The surface covered by this binder was a mix of loops and helices on D,D-heptose 1,7-bisphosphate phosphatase from Sphingomonas. A long stretch of loop offered exposed backbone and nonpolar side chains, while a neighboring helix presented alanines, leucines and an aspartate.

The target sequence: MHRALFLDRDGVLNTDHGYIGSIDRFDVIPGVAEALSRVSSLGYRLIVVTNQSGIARGYFTTEDYDRVTRHMVATFAARGVYFSGIYHCPHHPDGQEPAFAAVCDCRKPLPGMILRACAEHHIDPARSIMVGDRLSDLAAGDAAGVRRCFLIGTSVEPGRQSFRSLAEFVDSAIFATLAAER

The design was a 64-residue minibinder with a helix and three strands.

Its starting sequence: RRDEVTVRVKIRSEPFERYRRALREEYGPDGDDDDDEDSPYRLRVRYRERGGRAYVEVTIRRRR

Folding the sequences together gives this model.
């Protein structure tokens, strides 16, 4: 069984401009690629889990999302960073797209994307980490049995450690201690 | 097209109330209260014990 770093996309990897459906709005946060390279070098699988209800709402299409995702993959690959899996939830019951106008088991804080990644990539959630910028990210990790979940950005959750950025988390003594566990 | 989903979440030393709060932020108030017309969801959250195991049962329905 492998260990993983589970990652929200918007607000963790890239600046959260809201409903990002085009390449020109996908802005990688400085320091993220270097941080992920270091995490990967320590044997963590990198897995993205992202809510993308903009698809159901009709703000952008599945093809738009795929284009942004391919751009993300290429941008990080040029920096030597490779994701083992990328998972998204396109659903919302108020959506205009009938295929996605539904309730689902994958929209965070439900753990469906994380559980699916664990099954498909042979990941032990109890040896894994979740990093997100919203309570729903932390809650999804908790619900999936992820060992530790951390908050990025200016948000505060009582009883949880938070960091200003992914790079700050990866530089922390807390991450160093978790990474040394086997 | 799904109108209802039920998910079971194991309790692993985590406070039930933190998870319930996250669900309520995302899906609206839980319970049998049908007065929340602003949410597209109807959320029910139940703490359960079965065979010595604790879990949270989450049901989310499309509001009709």

All structures and binding effects described here were inferred by computation, not observed in experiments. A script chose the replacements, and each variant was built on and compared with the parent sequence, meaning the best design up to that point.

The first variant combined E26R, P40I and I60V, and was a far poorer predicted binder. In the parent sequence, E26 formed a salt bridge with target R107, P40 rested on target P93 and D94, and I60 met target V103 and L110. The variant could not be placed reliably on the target. Setting one arginine opposite another was a plausible cause, though the other replacements may have contributed.

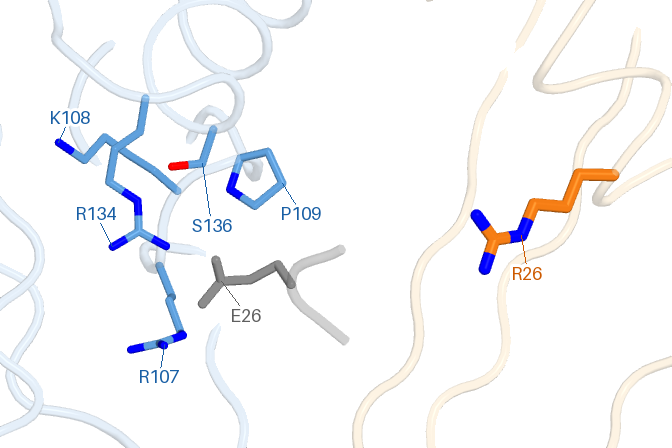
E26R laid onto the parent's pose near target R107 and P109, with the old side chain gray, the new one orange and target residues blue. These views use one predicted model apiece and draw its polar contacts as dashes; the text follows the consensus of the predictions, so the two can differ.

V9Y with P40R produced a large predicted loss. The tyrosine kept valine's contact with target A143 and also reached P111, while R40 retained target D94 but let go of P93. Elsewhere, binder V7 lost target L110, binder Y41 lost target V103, and binder Y19 lost its hydrogen bond to the target backbone. The larger side chains may have shifted how the binder sat.

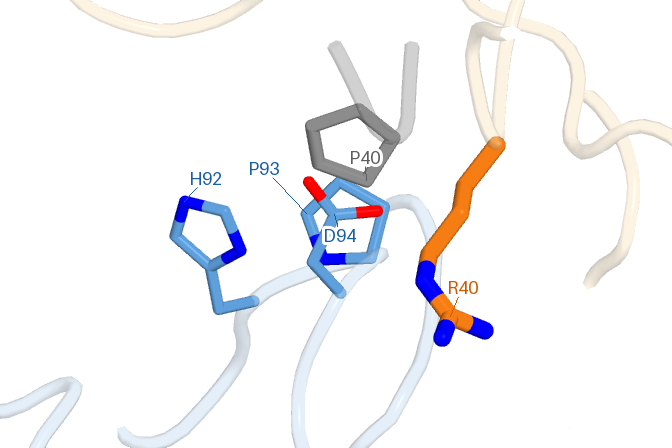
P40R beside target H92, P93 and D94.

With Y19F and R42D, the modelled interaction became much stronger, and both were carried forward. On the binder's helix, Y19 had hydrogen-bonded to the backbone of target P109 and lain against P109, A139 and A143. Phenylalanine kept only the alanines, and binder I11 gained contact with target D142. Strand position 42 had no lasting contact before or after. A ring without a hydroxyl may have suited the nonpolar alanine patch better, but neither replacement was tested alone.

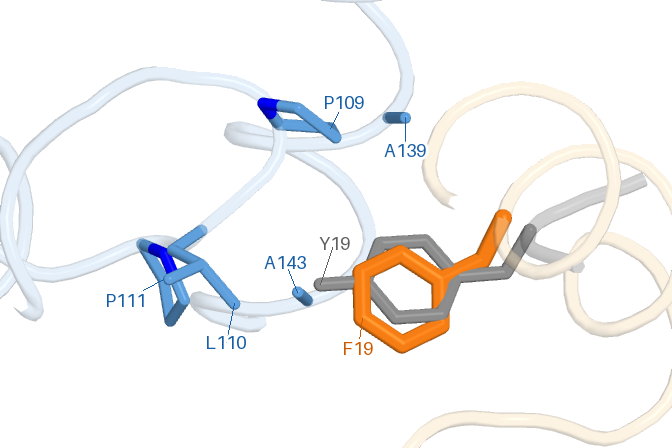
Y19F among target P109, A139 and A143.

L23Y, Y27F and I60T together were computed to be highly unfavorable. In the parent's helix, L23 touched target P109, while Y27 hydrogen-bonded to the backbone of target R107 and leaned on R107 and L110. Binder I60 met target V103. No dependable binding arrangement emerged for the variant, so crowding at 23, the missing hydroxyl at 27 and added polarity at 60 all remained possible explanations.

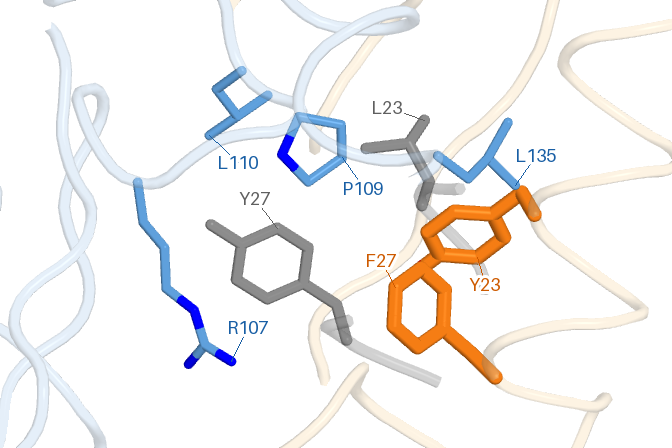
Y27F and L23Y superimposed on the parent's pose, with target R107, P109 and L110.

The modelled interaction weakened sharply with R1L, R12N and Y27M. Binder R1 had made a hydrogen bond to the backbone of target P98, whereas R12 only grazed target D142, V146 and R147. The variant's position was too uncertain to assign new contacts. Leucine and methionine side chains cannot donate hydrogen bonds, so the links to target P98 and R107 may both have suffered.

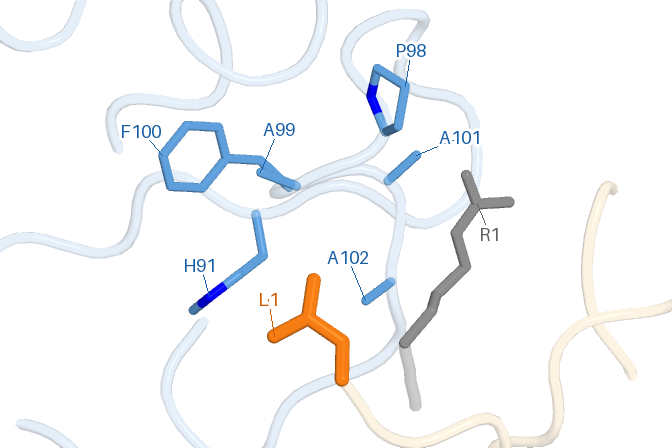
R1L near target P98 and A101.

Y27Q, R61L and R62Y made a much poorer predicted binder, again without a trustworthy placement. On the binder's third strand, R61 had brushed target V103 and R62 had hydrogen-bonded to the backbone of target A101. Glutamine at 27 could offer a hydrogen bond but lacked tyrosine's reach and flat ring. Repeated losses suggested that Y27 mattered, although it had always been replaced along with other residues.

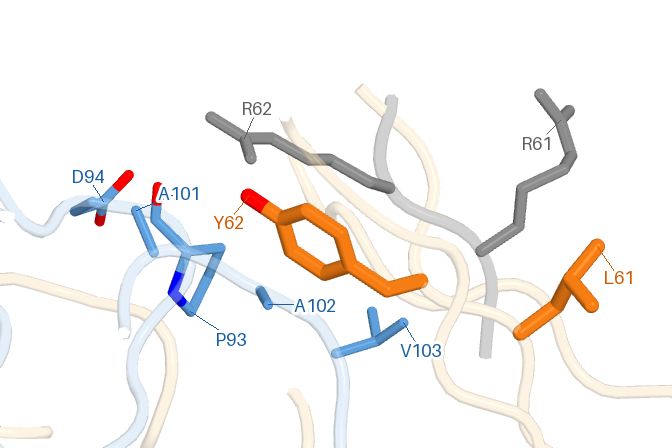
R62Y and R61L laid onto the parent's pose beside target P93, A101 and V103.

Enlarging two strand residues through V7L and I60F brought a large predicted loss. V7 had sat against target D105 and L110, but leucine only skimmed that area. F60 still met target V103. Binder R2 lost its backbone hydrogen bond with target V103, and binder V5 and V9 lost target C104 and A143, respectively. New salt bridges, from binder R18 to target E157 and binder E26 to target R134, did not compensate. The extra bulk may have lifted the first strand away.

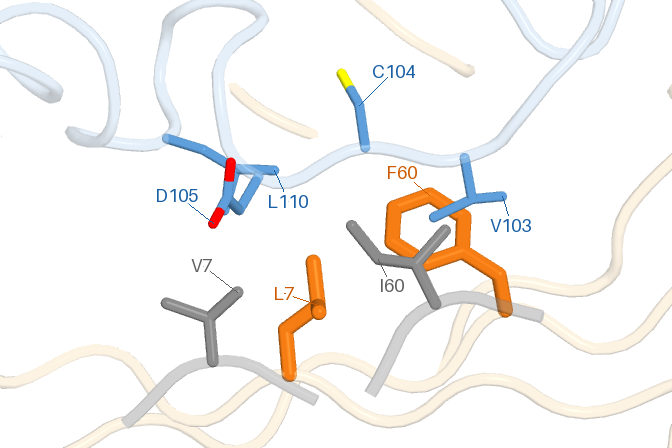
V7L and I60F with target V103, C104, D105 and L110.

The combination of D3N, R21E and E37P was computed to be strongly unfavorable. Helix position 21 gave up its salt bridge with target E157 but stayed against L135. In the binder's loops, position 3 still grazed target V103 and position 37 remained without a stable partner. Binder R18 lost target E157 and binder Y27 lost target L110, while binder R1 picked up target A102. The charge reversal was a possible cause, but this variant could not separate it from the loop changes.

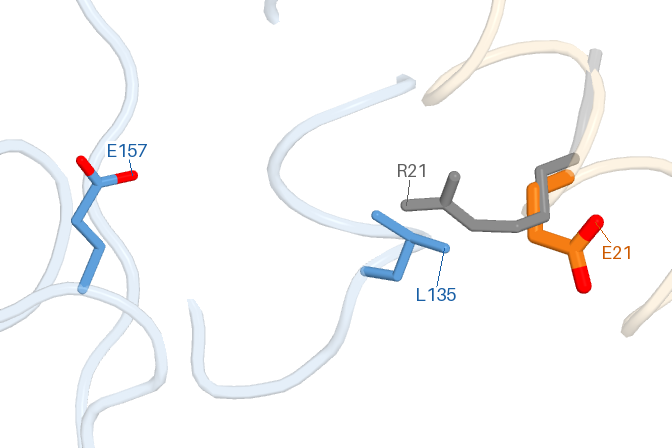
R21E next to target L135 and E157.

D3R, K10R and P15R gave a better predicted binder, which became the parent sequence. Positions 3 and 10 remained in only glancing contact with target V103 and A143, respectively. On the helix, R15 preserved proline's contact with target D142 and added a salt bridge to it, despite lying near the positive target R160. That pairing, or the removal of a proline from a helix, could explain the gain, though the credit belonged to the three replacements together.

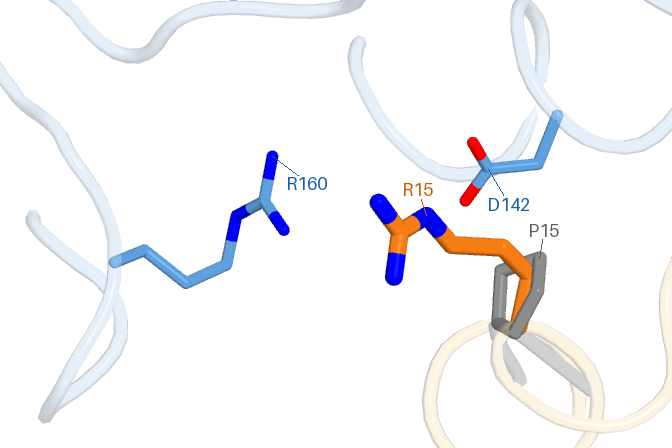
P15R with target D142 and R160.

E37P with E57R left the modelled interaction about the same, and the parent sequence was kept. Neither the loop position nor the strand position engaged the target consistently, before or after, which may be why such different side chains were tolerated.

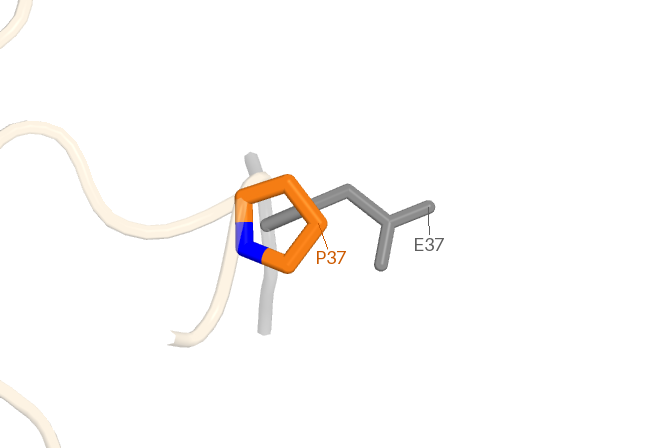
E37P, with no target residue near enough to draw.

R20K, D30I and V56A yielded no clear predicted gain or loss and were not retained. None of these positions held a lasting target contact in either design. Binder Y41 gained a hydrogen bond to target D94 but left V103, while binder L23 and P40 lost target P109 and D94, respectively. These indirect changes may have roughly cancelled.

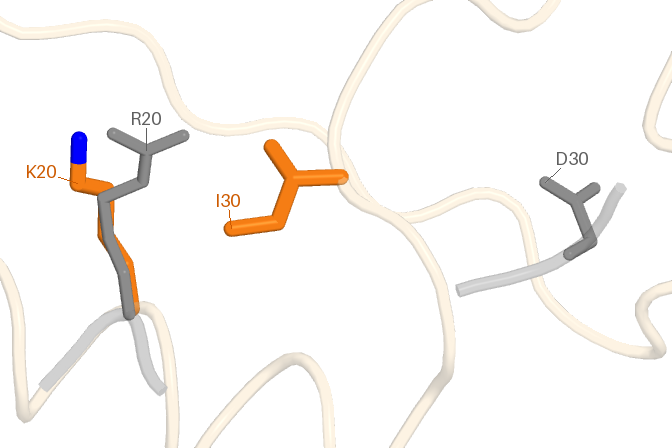
R20K and D30I, with no target residue within drawing range.

R21E returned alongside Y47S, and the pair was computed to be about neutral, so the parent sequence stayed. E21 still touched target L135, but the salt bridge with target E157 gave way to neighboring negative charges. Strand position 47 had no regular partner either way. This argued against blaming the earlier loss on R21E alone.

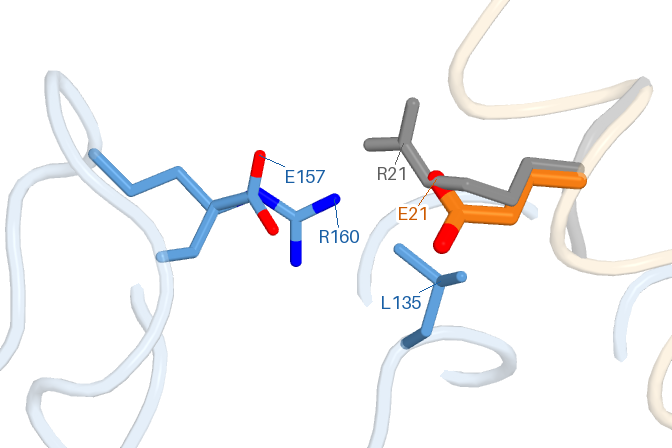
R21E near target L135, E157 and R160.

Pairing R21E with E57R also made little difference to predicted binding, and neither was adopted. Position 21 again kept target L135 and lost the bridge to E157, while position 57 stayed uninvolved. The bridge appeared dispensable in this parent sequence. The earlier loss might have reflected D3N, the combination or the different parent; the contacts did not settle it.

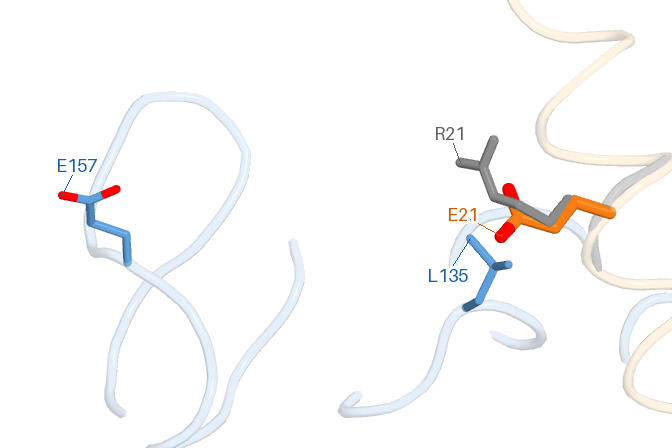
R21E alongside target L135 and E157.

A large predicted loss followed R18H and F19A. Binder R18 had formed a salt bridge with target D142 and lain against L135, L138 and R160. Histidine gave up target D142 and L138, while touching E157 and hydrogen-bonding to R160. Where F19 had covered target A139 and A143, alanine scarcely reached A139, and binder V7 also lost target D105. Uncovering the alanine patch and breaking the salt bridge were both credible causes.

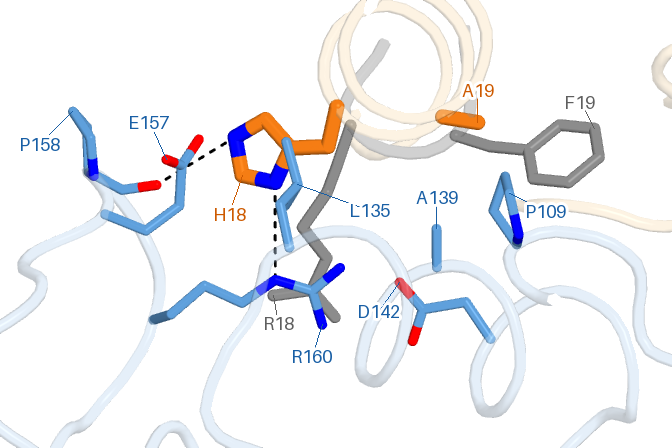
R18H and F19A among target L135, A139, D142 and R160.

The variant carrying R20K, D33E and R53Y was about as good a predicted binder as the parent sequence, which remained in place. Old and new side chains alike lacked persistent target contacts, and the first two replacements preserved charge. Binder I11 lost its contact with target D142 at no evident cost.

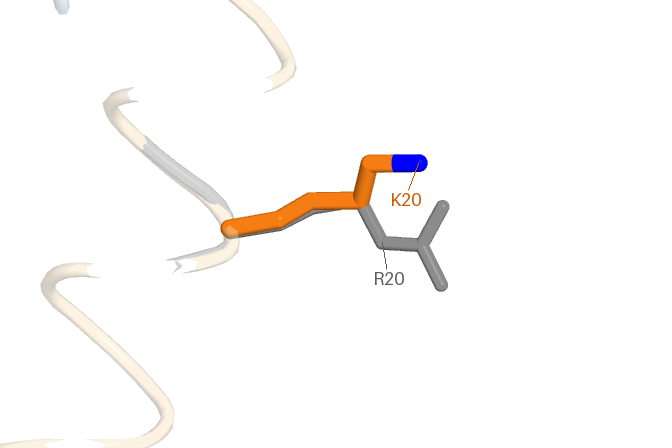
R20K, with no target residue close enough to show.

With E25W and R62L, the modelled interaction was essentially unchanged, and neither was kept. Helix residue E25 had just brushed target L135, and tryptophan found no stable contact. L62 lost arginine's hydrogen bond to the backbone of target A101 but kept P93 and reached V103, which binder I60 no longer touched. Nonpolar contact may have made up for the hydrogen bond.

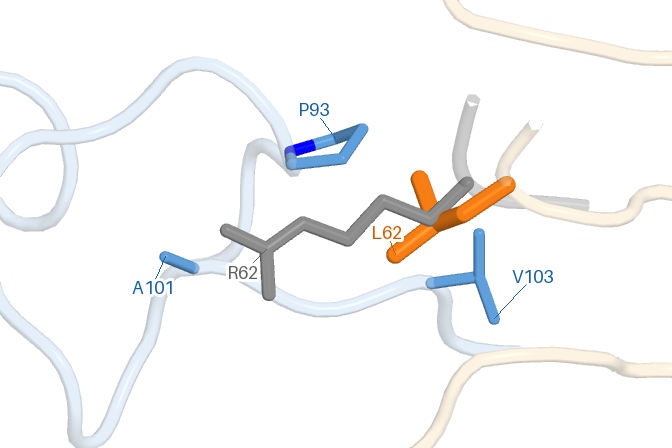
R62L beside target P93, A101 and V103.

The best design overall carried D3R, K10R, P15R, Y19F and R42D, and was a far better predicted binder than the starting design, with a confidently modelled interface.

Its sequence: RRREVTVRVRIRSERFERFRRALREEYGPDGDDDDDEDSPYDLRVRYRERGGRAYVEVTIRRRR

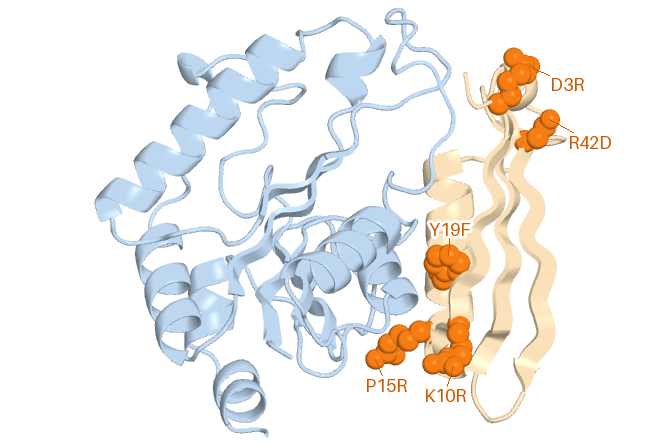
The whole final complex, with the target pale blue, the binder pale orange and side chains that differ from the start as orange spheres.

Against the target's helical patch, the predictions favored a nonpolar ring with positive charges beside it: binder F19 over target A139 and A143, and binder R15 and R18 paired with target D142. Along the target's loop, they favored keeping acidic E26 and the hydroxyl-bearing ring of Y27 at target R107, with binder A22 and L23 against target P109. Modestly sized, branched side chains at binder V5, V7, V9 and I60 covered target V103, L110, P111 and their neighbors. Binder R1 and R2 hydrogen-bonded to the target backbone, and binder P40 and Y41 rested on target P93.

Because replacements always came in groups, these preferences remained inferences. The predictions tolerated glutamate at binder position 21 in the later parent sequence, leucine at 62, and several changes away from the interface. They disfavored variants that enlarged the strand residues at 7, 9 or 60, reversed the charge at 26, replaced Y27, or removed R18 and the ring of F19 together.